# Design review: an antibody Fv against L-fucose mutarotase

The target was L-fucose mutarotase from Bilateria.

Target sequence: MTEVDILADVNFPTSSICQCGPVEIRADGLGIPQLLEAILKLLPLDTYVESPAAVMELVPSDKERGLQTAVWKEYESILFRASCTKALAKIERFEFYERAKKAFAVVATGEMALYGNLILKKGVLALSPP

Starting Fv, numbered sequentially along each chain: VH: QVQLQQSGAELVKPGASVKLSCKASGYTFQYYEMNWVRQRPEQGLEWIGWILAAFGITQYNEKFKGKATLTTDTSSSTAYMQLSRLTSEDSAVYFCARDEHHMYLDYWGQGTLVTVSA VL: DIVMTQSPATLSVTPGDRVSLSCRASQSIGKILHWYQQKSHESPRLLIKYTNILESGIPSRFSGSGSGSDFTLSINSVEPEDVGVYYCQNLALKSMTFGAGTKLELK

This is the structural model for those sequences.
């Protein structure tokens, strides 16, 4: 069973999304890189999916002006150290919202980075003793 | 061209509610946030909230939660703001304004004057 | 919430003057600062986005600068049509916040 969670930056409409079903968790004093690192020490990502971690793709106007998303490199570094070799996916804005509405939880953070929102697909815990 | 046409002036009594409209044209309505901004007499601009029609996603200024309710009708490309439990402090011009991806307000309606008087 | 402080409250100028309007944020907002112009009896108009990117159709006499918490809107040669109120705006902490405005008027 794969659990989908959102780590939300300060500008994400967390409360409105969570009215659709996800559990709202508050972590206002934390950045997303620190949270991601802690989560990955506790739970593996789903290795059976193409993209177990994803960010929101820049909208066309931000792409055109060359907006930099340095926090994505932090995510990639953290994922690599946790043995996630799959690339960080980029999901179109409205598709991102569709996935967010179906997530298990949205963690509202204090992350100030633009486009800092992160989707995680967490791994299945196998209870298969030898 | 992008145009935002707002409904006409309202004269209402304290305690009543009013529903303001903002009809959009010249762009794909559901893909942009519609914001609402209040300007009281001789005062600056106060952001109320936004709605994204594609999913009914909203975000409100905490000051206006419980006062303002944002809705849309995508088939008519119209955004609405209902203001509840009006007092004289709510007398103002109310603007709708389009947001290009939640950052800045690139097109504005002409404003709707709401006057609350006994 | 982030407080935006604009100064001066009113600036009296003569056409042709070079003027600067100040906007200060109560905490760092990077470059996420936009400027609007509101002429008498009109809606606000976006002038500058992200500190220094001029909106399409805005005259080149307008420019913006700054970063962190201190921002400036400059008009290198004021014209009579520039009379109005200028607002700065940020987006942070789930909220759009406007400054109180600077009124630009002719002497």
């Amino acid at each position: 069973m794969t659990e989908v969670d959102i780590l939300a930056d300060v500008n994400f409409p967390t409360s409105s999304i969570c009215q659709c079903g996800p559990v709202e968790i508050r972590a206002d004093g934390l950045g997303i890189p620190q949270l991601l690192e802690a989560i990955l020490k506790l739970l593996p990502l789903d290795t059976y999916v193409e993209s177990p971690a994803a960010v929101m793709e820049l909208v066309p106007s931000d792409k055109e002006r060359g907006l930099q998303t340095a926090v994505w490199k932090e995510y990639e570094s953290i994922l690599f150290r946790a043995s996630c070799t799959k690339a960080l996916a980029k999901i179109e804005r409205f598709e991102f919202y569709e996935r967010a509405k179906k997530a298990f939880a949205v963690v509202a953070t204090g992350e100030m980075a633009l486009y800092g929102n992160l989707i995680l697909k967490k791994g299945v815990l196998a209870l298969s003793p030898p | 061209q992008v145009q935002l046409q707002q409904s006409g002036a309202e004269l209402v009594k304290p305690g009543a509610s009013v529903k303001l409209s903002c009809k959009a044209s010249g762009y794909t309505f559901q893909y942009y946030e519609m914001n609402w901004v209040r300007q009281r007499p001789e005062q600056g601009l106060e952001w109320i909230g936004w709605i994204l029609a594609a999913f009914g996603i909203t975000q409100y200024n905490e000051k206006f939660k419980g006062k303002a309710t944002l809705t849309t009708d995508t088939s008519s490309s119209t955004a609405y703001m209902q203001l509840s439990r009006l007092t004289s402090e709510d007398s103002a011009v109310y603007f709708c304004a389009r947001d290009e991806h939640h950052m800045y307000l690139d097109y504005w309606g002409q404003g709707t004057l709401v006057t609350v008087s006994a | 919430d982030i407080v935006m402080t604009q100064s001066p409250a009113t600036l009296s100028v003569t056409p042709g003057d070079r003027v600067s309007l100040s906007c200060r944020a109560s905490q760092s907002i990077g470059k996420i600062l936009h400027w609007y112009q509101q002429k008498s009896h009109e809606s606000p108009r976006l002038l500058i986005k992200y500190t220094n990117i001029l909106e399409s159709g805005i005259p080149s006499r307008f420019s913006g600068s700054g970063s962190g918490s201190d921002f400036t809107l400059s008009i290198n040669s004021v014209e009579p049509e520039d009379v109005g109120v200028y607002y700065c705006q940020n987006l942070a902490l789930k909220s759009m916040t406007f400054g109180a405005g600077t009124k630009l008027e002719l002497k």

Nothing here was measured: all structures and outcomes were computational predictions.

## 1. VH F55W and VL Y50K

VH F55, in CDR-H2, lay against the target's helical residues F94, Y97 and E98. VL Y50, in CDR-L2, leaned on target R65 and hydrogen-bonded to it.

This candidate ranked far lower than the starting design, which remained the running best. The Fv could not be placed reliably, leaving its contacts unknown. Tryptophan may have crowded the helix, or lysine may have been repelled by R65, but the two effects could not be separated.

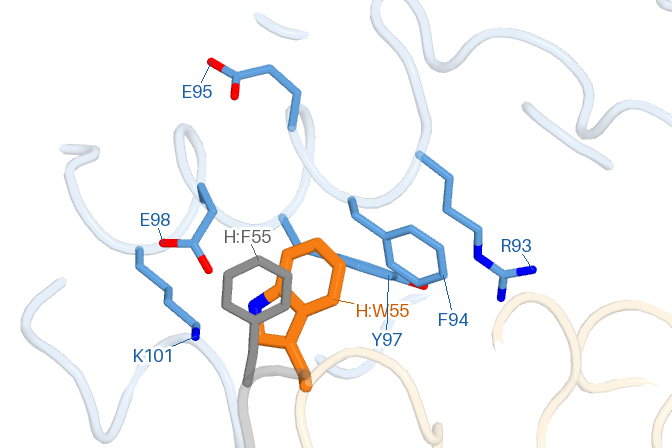
VH F55W near target F94, Y97 and E98, with the old side chain gray, the new one orange and target residues blue. These views use one predicted model apiece and draw its polar contacts as dashes; only those that persist from model to model count as bonds in the text.

## 2. VL L93G

VL L93, in CDR-L3, only grazed the target loop at V10 and N11.

Removing its side chain was expected to help, and the candidate became the running best. Glycine kept the same faint contacts, while VH F55 gained contact with target K101 and VL Y50 lost its hydrogen bond to target R65. These changes did not clearly explain the gain, although glycine may have let the loop settle more comfortably.

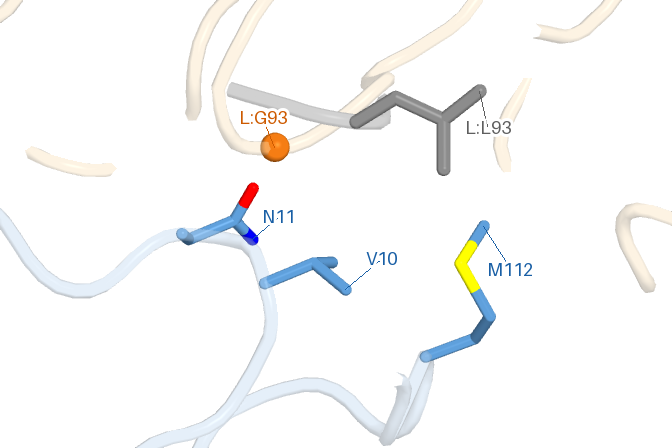
VL L93G beside target V10, N11 and M112.

## 3. VL L91I and G93N

Within CDR-L3, L91 rested against target N11, and G93 lightly brushed target V10 and N11.

The pair was predicted to bind worse than the running best and was dropped. VL I91 scarcely reached N11, and VL N93 grazed only V10. VH A54 gained contact with target F94, while VH H101 lost target V59. Isoleucine's branch near the backbone, or the return of a side chain at 93, may have disturbed the loop's fit.

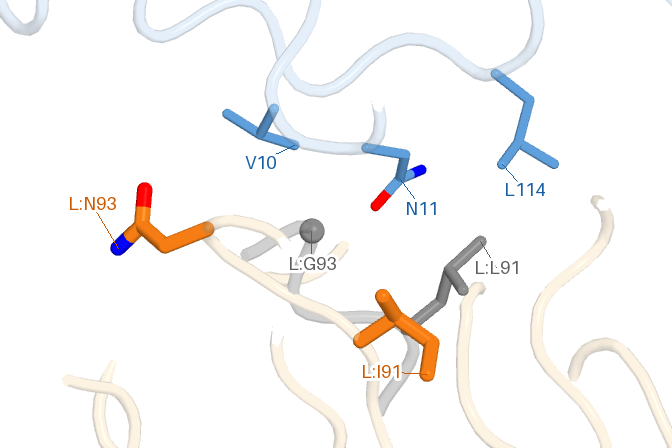
VL L91I and G93N with target V10, N11 and L114.

## 4. VH F55N, H101M and H102R

VH F55 contacted target F94, Y97, E98 and K101, with a backbone hydrogen bond to K101. In CDR-H3, H101 sat against target M56, V59, R93 and Y115, and H102 hydrogen-bonded to target S61.

Together these mutations ranked far lower, so the running best stood. VH N55 kept only the backbone bond, although neighboring A54 reached F94. VH M101 retained the histidine's partners, and VH R102 traded S61 for packing and a hydrogen bond at target N11. Lost nonpolar packing at 55 was a plausible cause, but was not isolated.

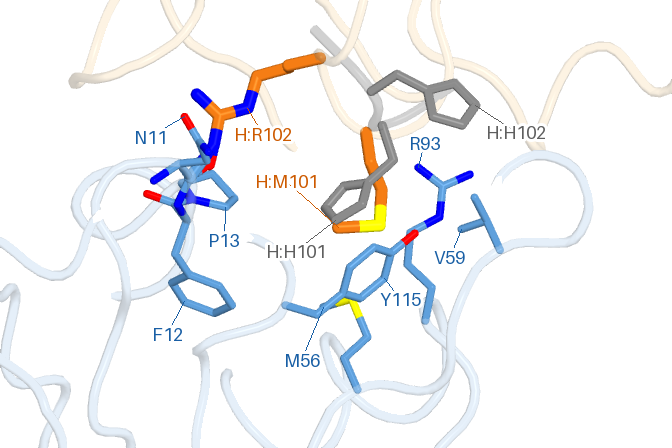
VH H101M and H102R among target N11, M56, V59, R93 and Y115.

## 5. VH F55V

The phenylalanine spanning target F94, Y97, E98 and K101 was now mutated alone.

Valine was predicted to bind far better and entered the running best. It still packed against F94 and Y97 and kept the backbone bond to K101. VH A54 gained contact with F94, while VH I57 lost target I17. A compact hydrophobic residue probably seated CDR-H2 more comfortably on the helix. That reading also fitted the candidates carrying bulky tryptophan and polar asparagine, though both included other mutations.

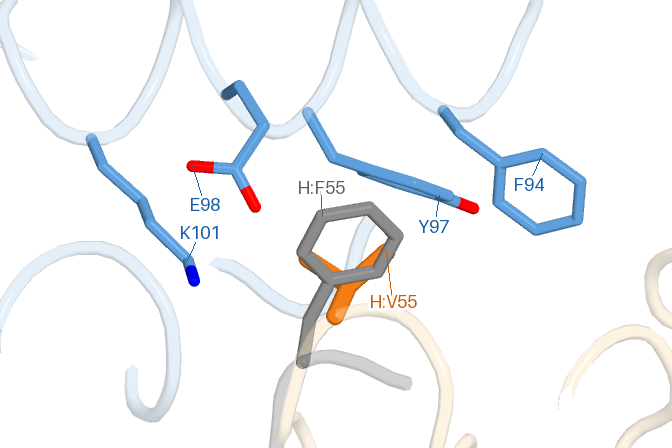
VH F55V against target F94, Y97, E98 and K101.

## 6. VL Y50S

In the running best, VL Y50 lay against target R65 and once again hydrogen-bonded to it.

Serine was expected to hurt and was not kept. It made no consistent target contact, and packing was also lost between VH E100 and target V59 and between VH H101 and target M56. Serine offered a hydroxyl but presumably lacked the reach and aromatic face that suited the arginine.

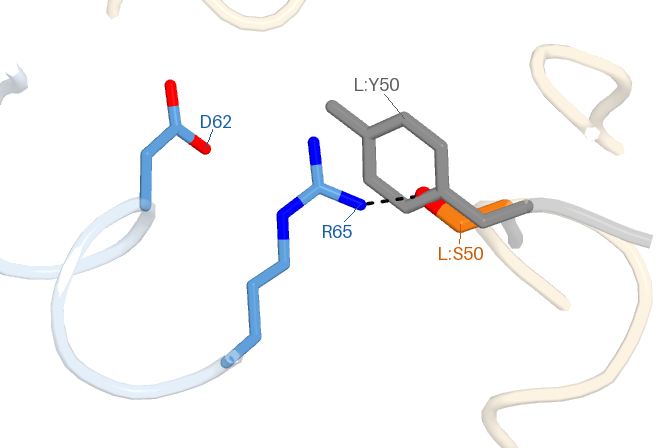
VL Y50S near target D62 and R65.

## 7. VH M103N

VH M103, in CDR-H3, had no stable target partner in the running best.

The ranking was essentially unchanged with asparagine, so methionine stayed. VH N103 formed a hydrogen bond to target N11, which may have only repaid the cost of taking polar groups out of water.

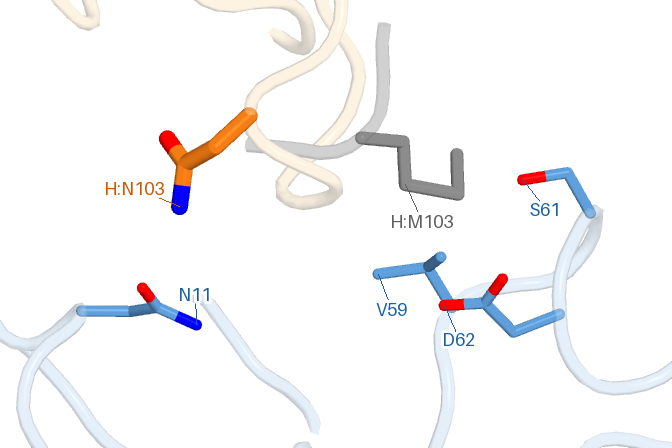
VH M103N with target N11, V59, S61 and D62.

## 8. VH H101F

VH H101 occupied a patch formed by target M56, R93 and Y115.

Phenylalanine ranked about level with the running best and was not adopted. It kept those partners and added target V59. The patch appeared to accept either ring, with no evident reward for greater hydrophobicity.

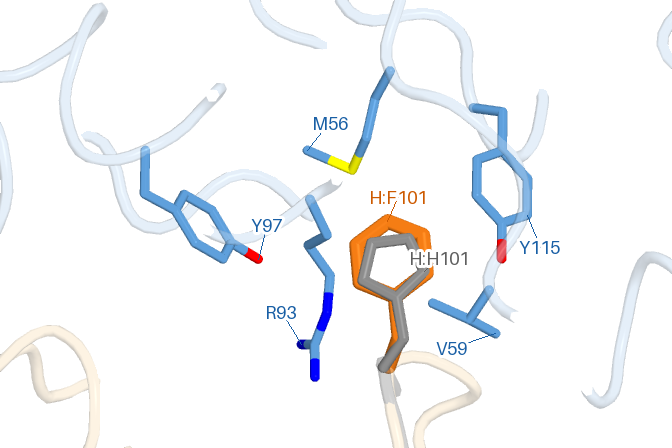
VH H101F among target M56, V59, R93 and Y115.

## 9. VH E100T

VH E100, in CDR-H3, lay along target V59 and hydrogen-bonded to target S61.

This single mutation was predicted to bind far worse, and glutamate was retained. Threonine had no lasting target contact, and a new hydrogen bond from VH H101 to target R93 did not compensate. Glutamate's length and carboxylate were probably needed to reach S61, near the start of a helix, where negative charge is often favorable.

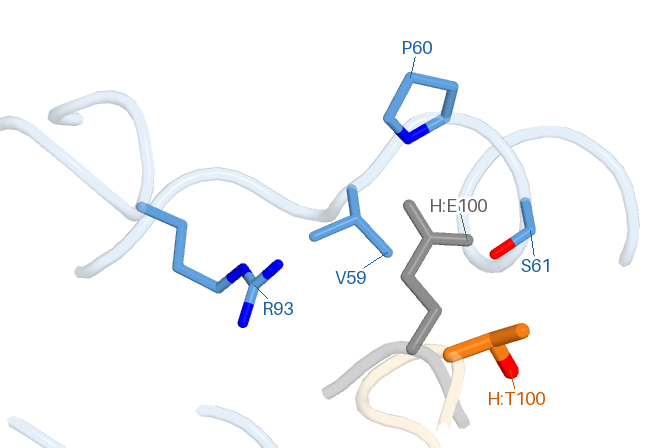
VH E100T near target V59, P60, S61 and R93.

## 10. VH A54K, H102R and M103N

VH A54, in CDR-H2, touched target F94, whereas VH H102 and M103 had no persistent target contacts.

The combination ranked higher and became the running best. VH K54 stayed against F94, R102 grazed target N11, and N103 hydrogen-bonded to target S61. Further anchoring at S61 may have contributed, but no single mutation could be credited: M103N alone had been neutral, bonding to N11 instead, and H102R had appeared only in a much lower-ranked combination.

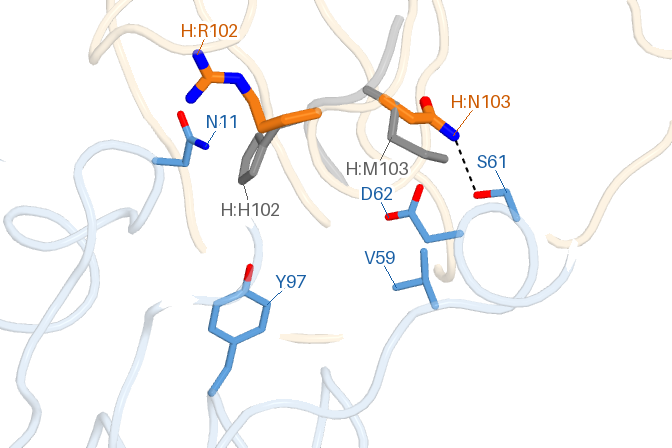
VH H102R and M103N with target N11, V59, S61 and D62.

## 11. VH Q30T and VL A92L

VH Q30, in CDR-H1, made no regular contact with the target. VL A92, in CDR-L3, skimmed target V10, N11 and M112.

These mutations were expected to help, and both joined the running best. VH T30 just reached target F94, VL L92 packed against M112, and the backbone of VL G93 gained a hydrogen bond to N11. Leucine's larger nonpolar surface meeting methionine seemed the likelier explanation, although neither mutation was tried alone.

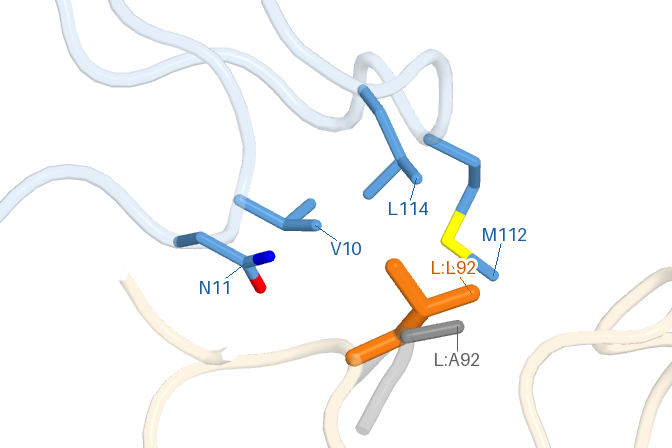
VL A92L beside target V10, N11, M112 and L114.

## 12. VH I57R and E100S

VH I57, in CDR-H2, rested on target Y97. VH E100 contacted target V59 and hydrogen-bonded to both the backbone and side chain of target S61.

The candidate ranked far lower than the running best and was discarded. No dependable arrangement of the complex emerged. Shortening E100 echoed candidate 9 and could have sufficed. Arginine at 57 may also have placed an unwelcome charge near target K101, but its share remained unknown.

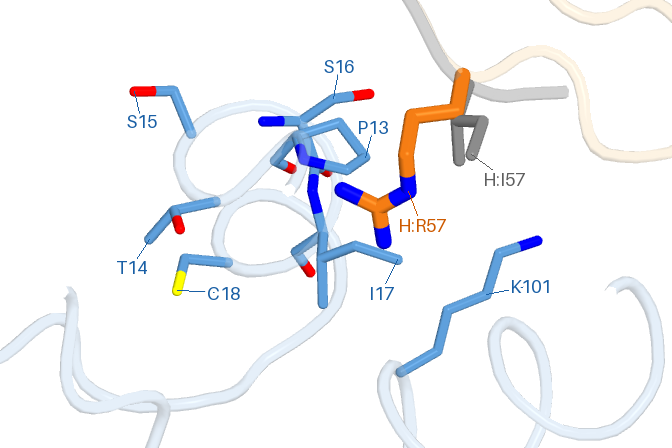
VH I57R, overlaid on the earlier design's pose, near target P13, S16, I17 and K101.

## 13. VH Y31Q and VL S28H

VH Y31, in CDR-H1, touched target F94 and hydrogen-bonded through its backbone to target R93. VL S28, in CDR-L1, made glancing contact with target M112.

Predicted binding hardly moved, and the running best was unchanged. VH Q31 preserved both interactions, while VL H28 found no consistent partner. The tyrosine ring seemed dispensable, perhaps because the backbone bond did not require it and glutamine could still cover F94.

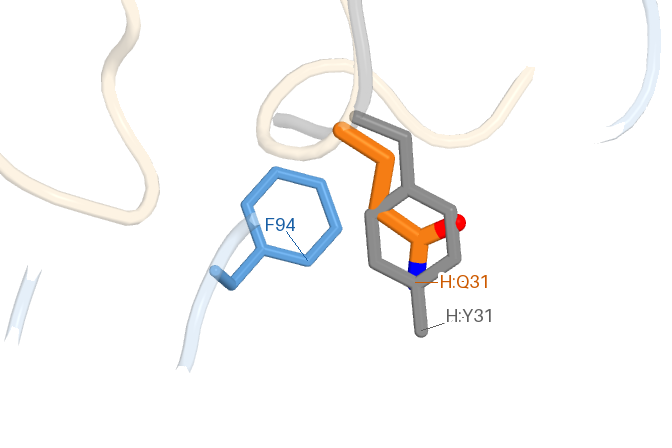
VH Y31Q beside target F94.

## 14. VL S28G

VL S28, with its marginal contact to target M112, was mutated alone.

Glycine was expected neither to help nor to hurt, so serine remained. The faint M112 contact persisted, and VH Q59 gained a hydrogen bond to the backbone of target N11. As with histidine, the result suggested a peripheral position with little influence.

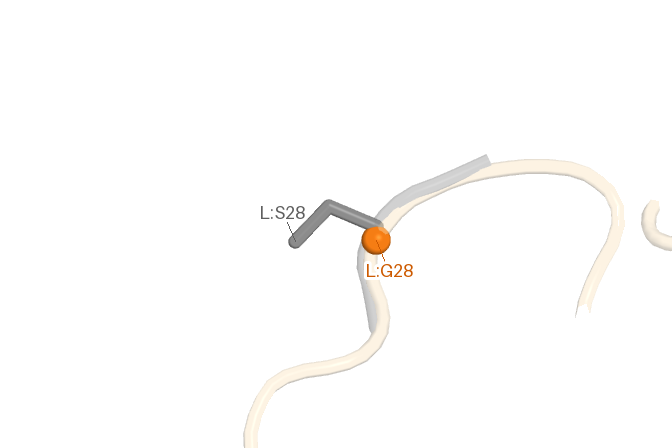
VL S28G, with no target residue close enough to be drawn.

## The final design and the target's preferences

Candidate 11 was the overall best and ranked far higher than the start. It carried VH Q30T, A54K, F55V, H102R and M103N, with VL A92L and L93G.

Final sequence: VH: QVQLQQSGAELVKPGASVKLSCKASGYTFTYYEMNWVRQRPEQGLEWIGWILAKVGITQYNEKFKGKATLTTDTSSSTAYMQLSRLTSEDSAVYFCARDEHRNYLDYWGQGTLVTVSA VL: DIVMTQSPATLSVTPGDRVSLSCRASQSIGKILHWYQQKSHESPRLLIKYTNILESGIPSRFSGSGSGSDFTLSINSVEPEDVGVYYCQNLLGKSMTFGAGTKLELK

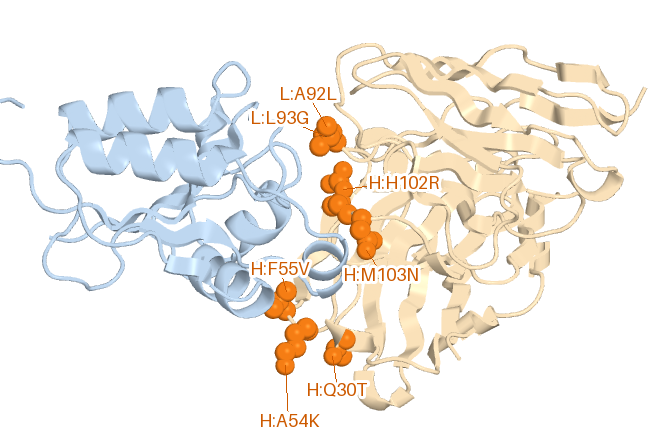
The whole final complex, with the target pale blue, the binder pale orange and side chains that differ from the start as orange spheres.

The predictions most clearly favored a compact hydrophobic residue at VH 55 against target F94 and Y97, and glutamate at VH 100 reaching target V59 and S61. They also favored tyrosine at VL 50 against target R65 and glycine at VL 93 beside target N11. Leucine at VL 92 against target M112, and the VH K54, R102 and N103 set, were supported only in combinations.

The modelled interface also included the VH E33 salt bridge to target R93, VH W50 against target P13, VH L52 against target F94 and Y97, and VL I32 against target L114. None was varied, nor was VL K94, whose positive charge remained close to target R26. VH 31 and VL 28 tolerated the substitutions tried, and VH 101 accepted histidine or phenylalanine.

The predictions disfavored short replacements at VH 100 or VL 50 and, less certainly, bulky or polar residues at VH 55. They favored preserving fit and reach at those positions over simply adding hydrogen bonds elsewhere.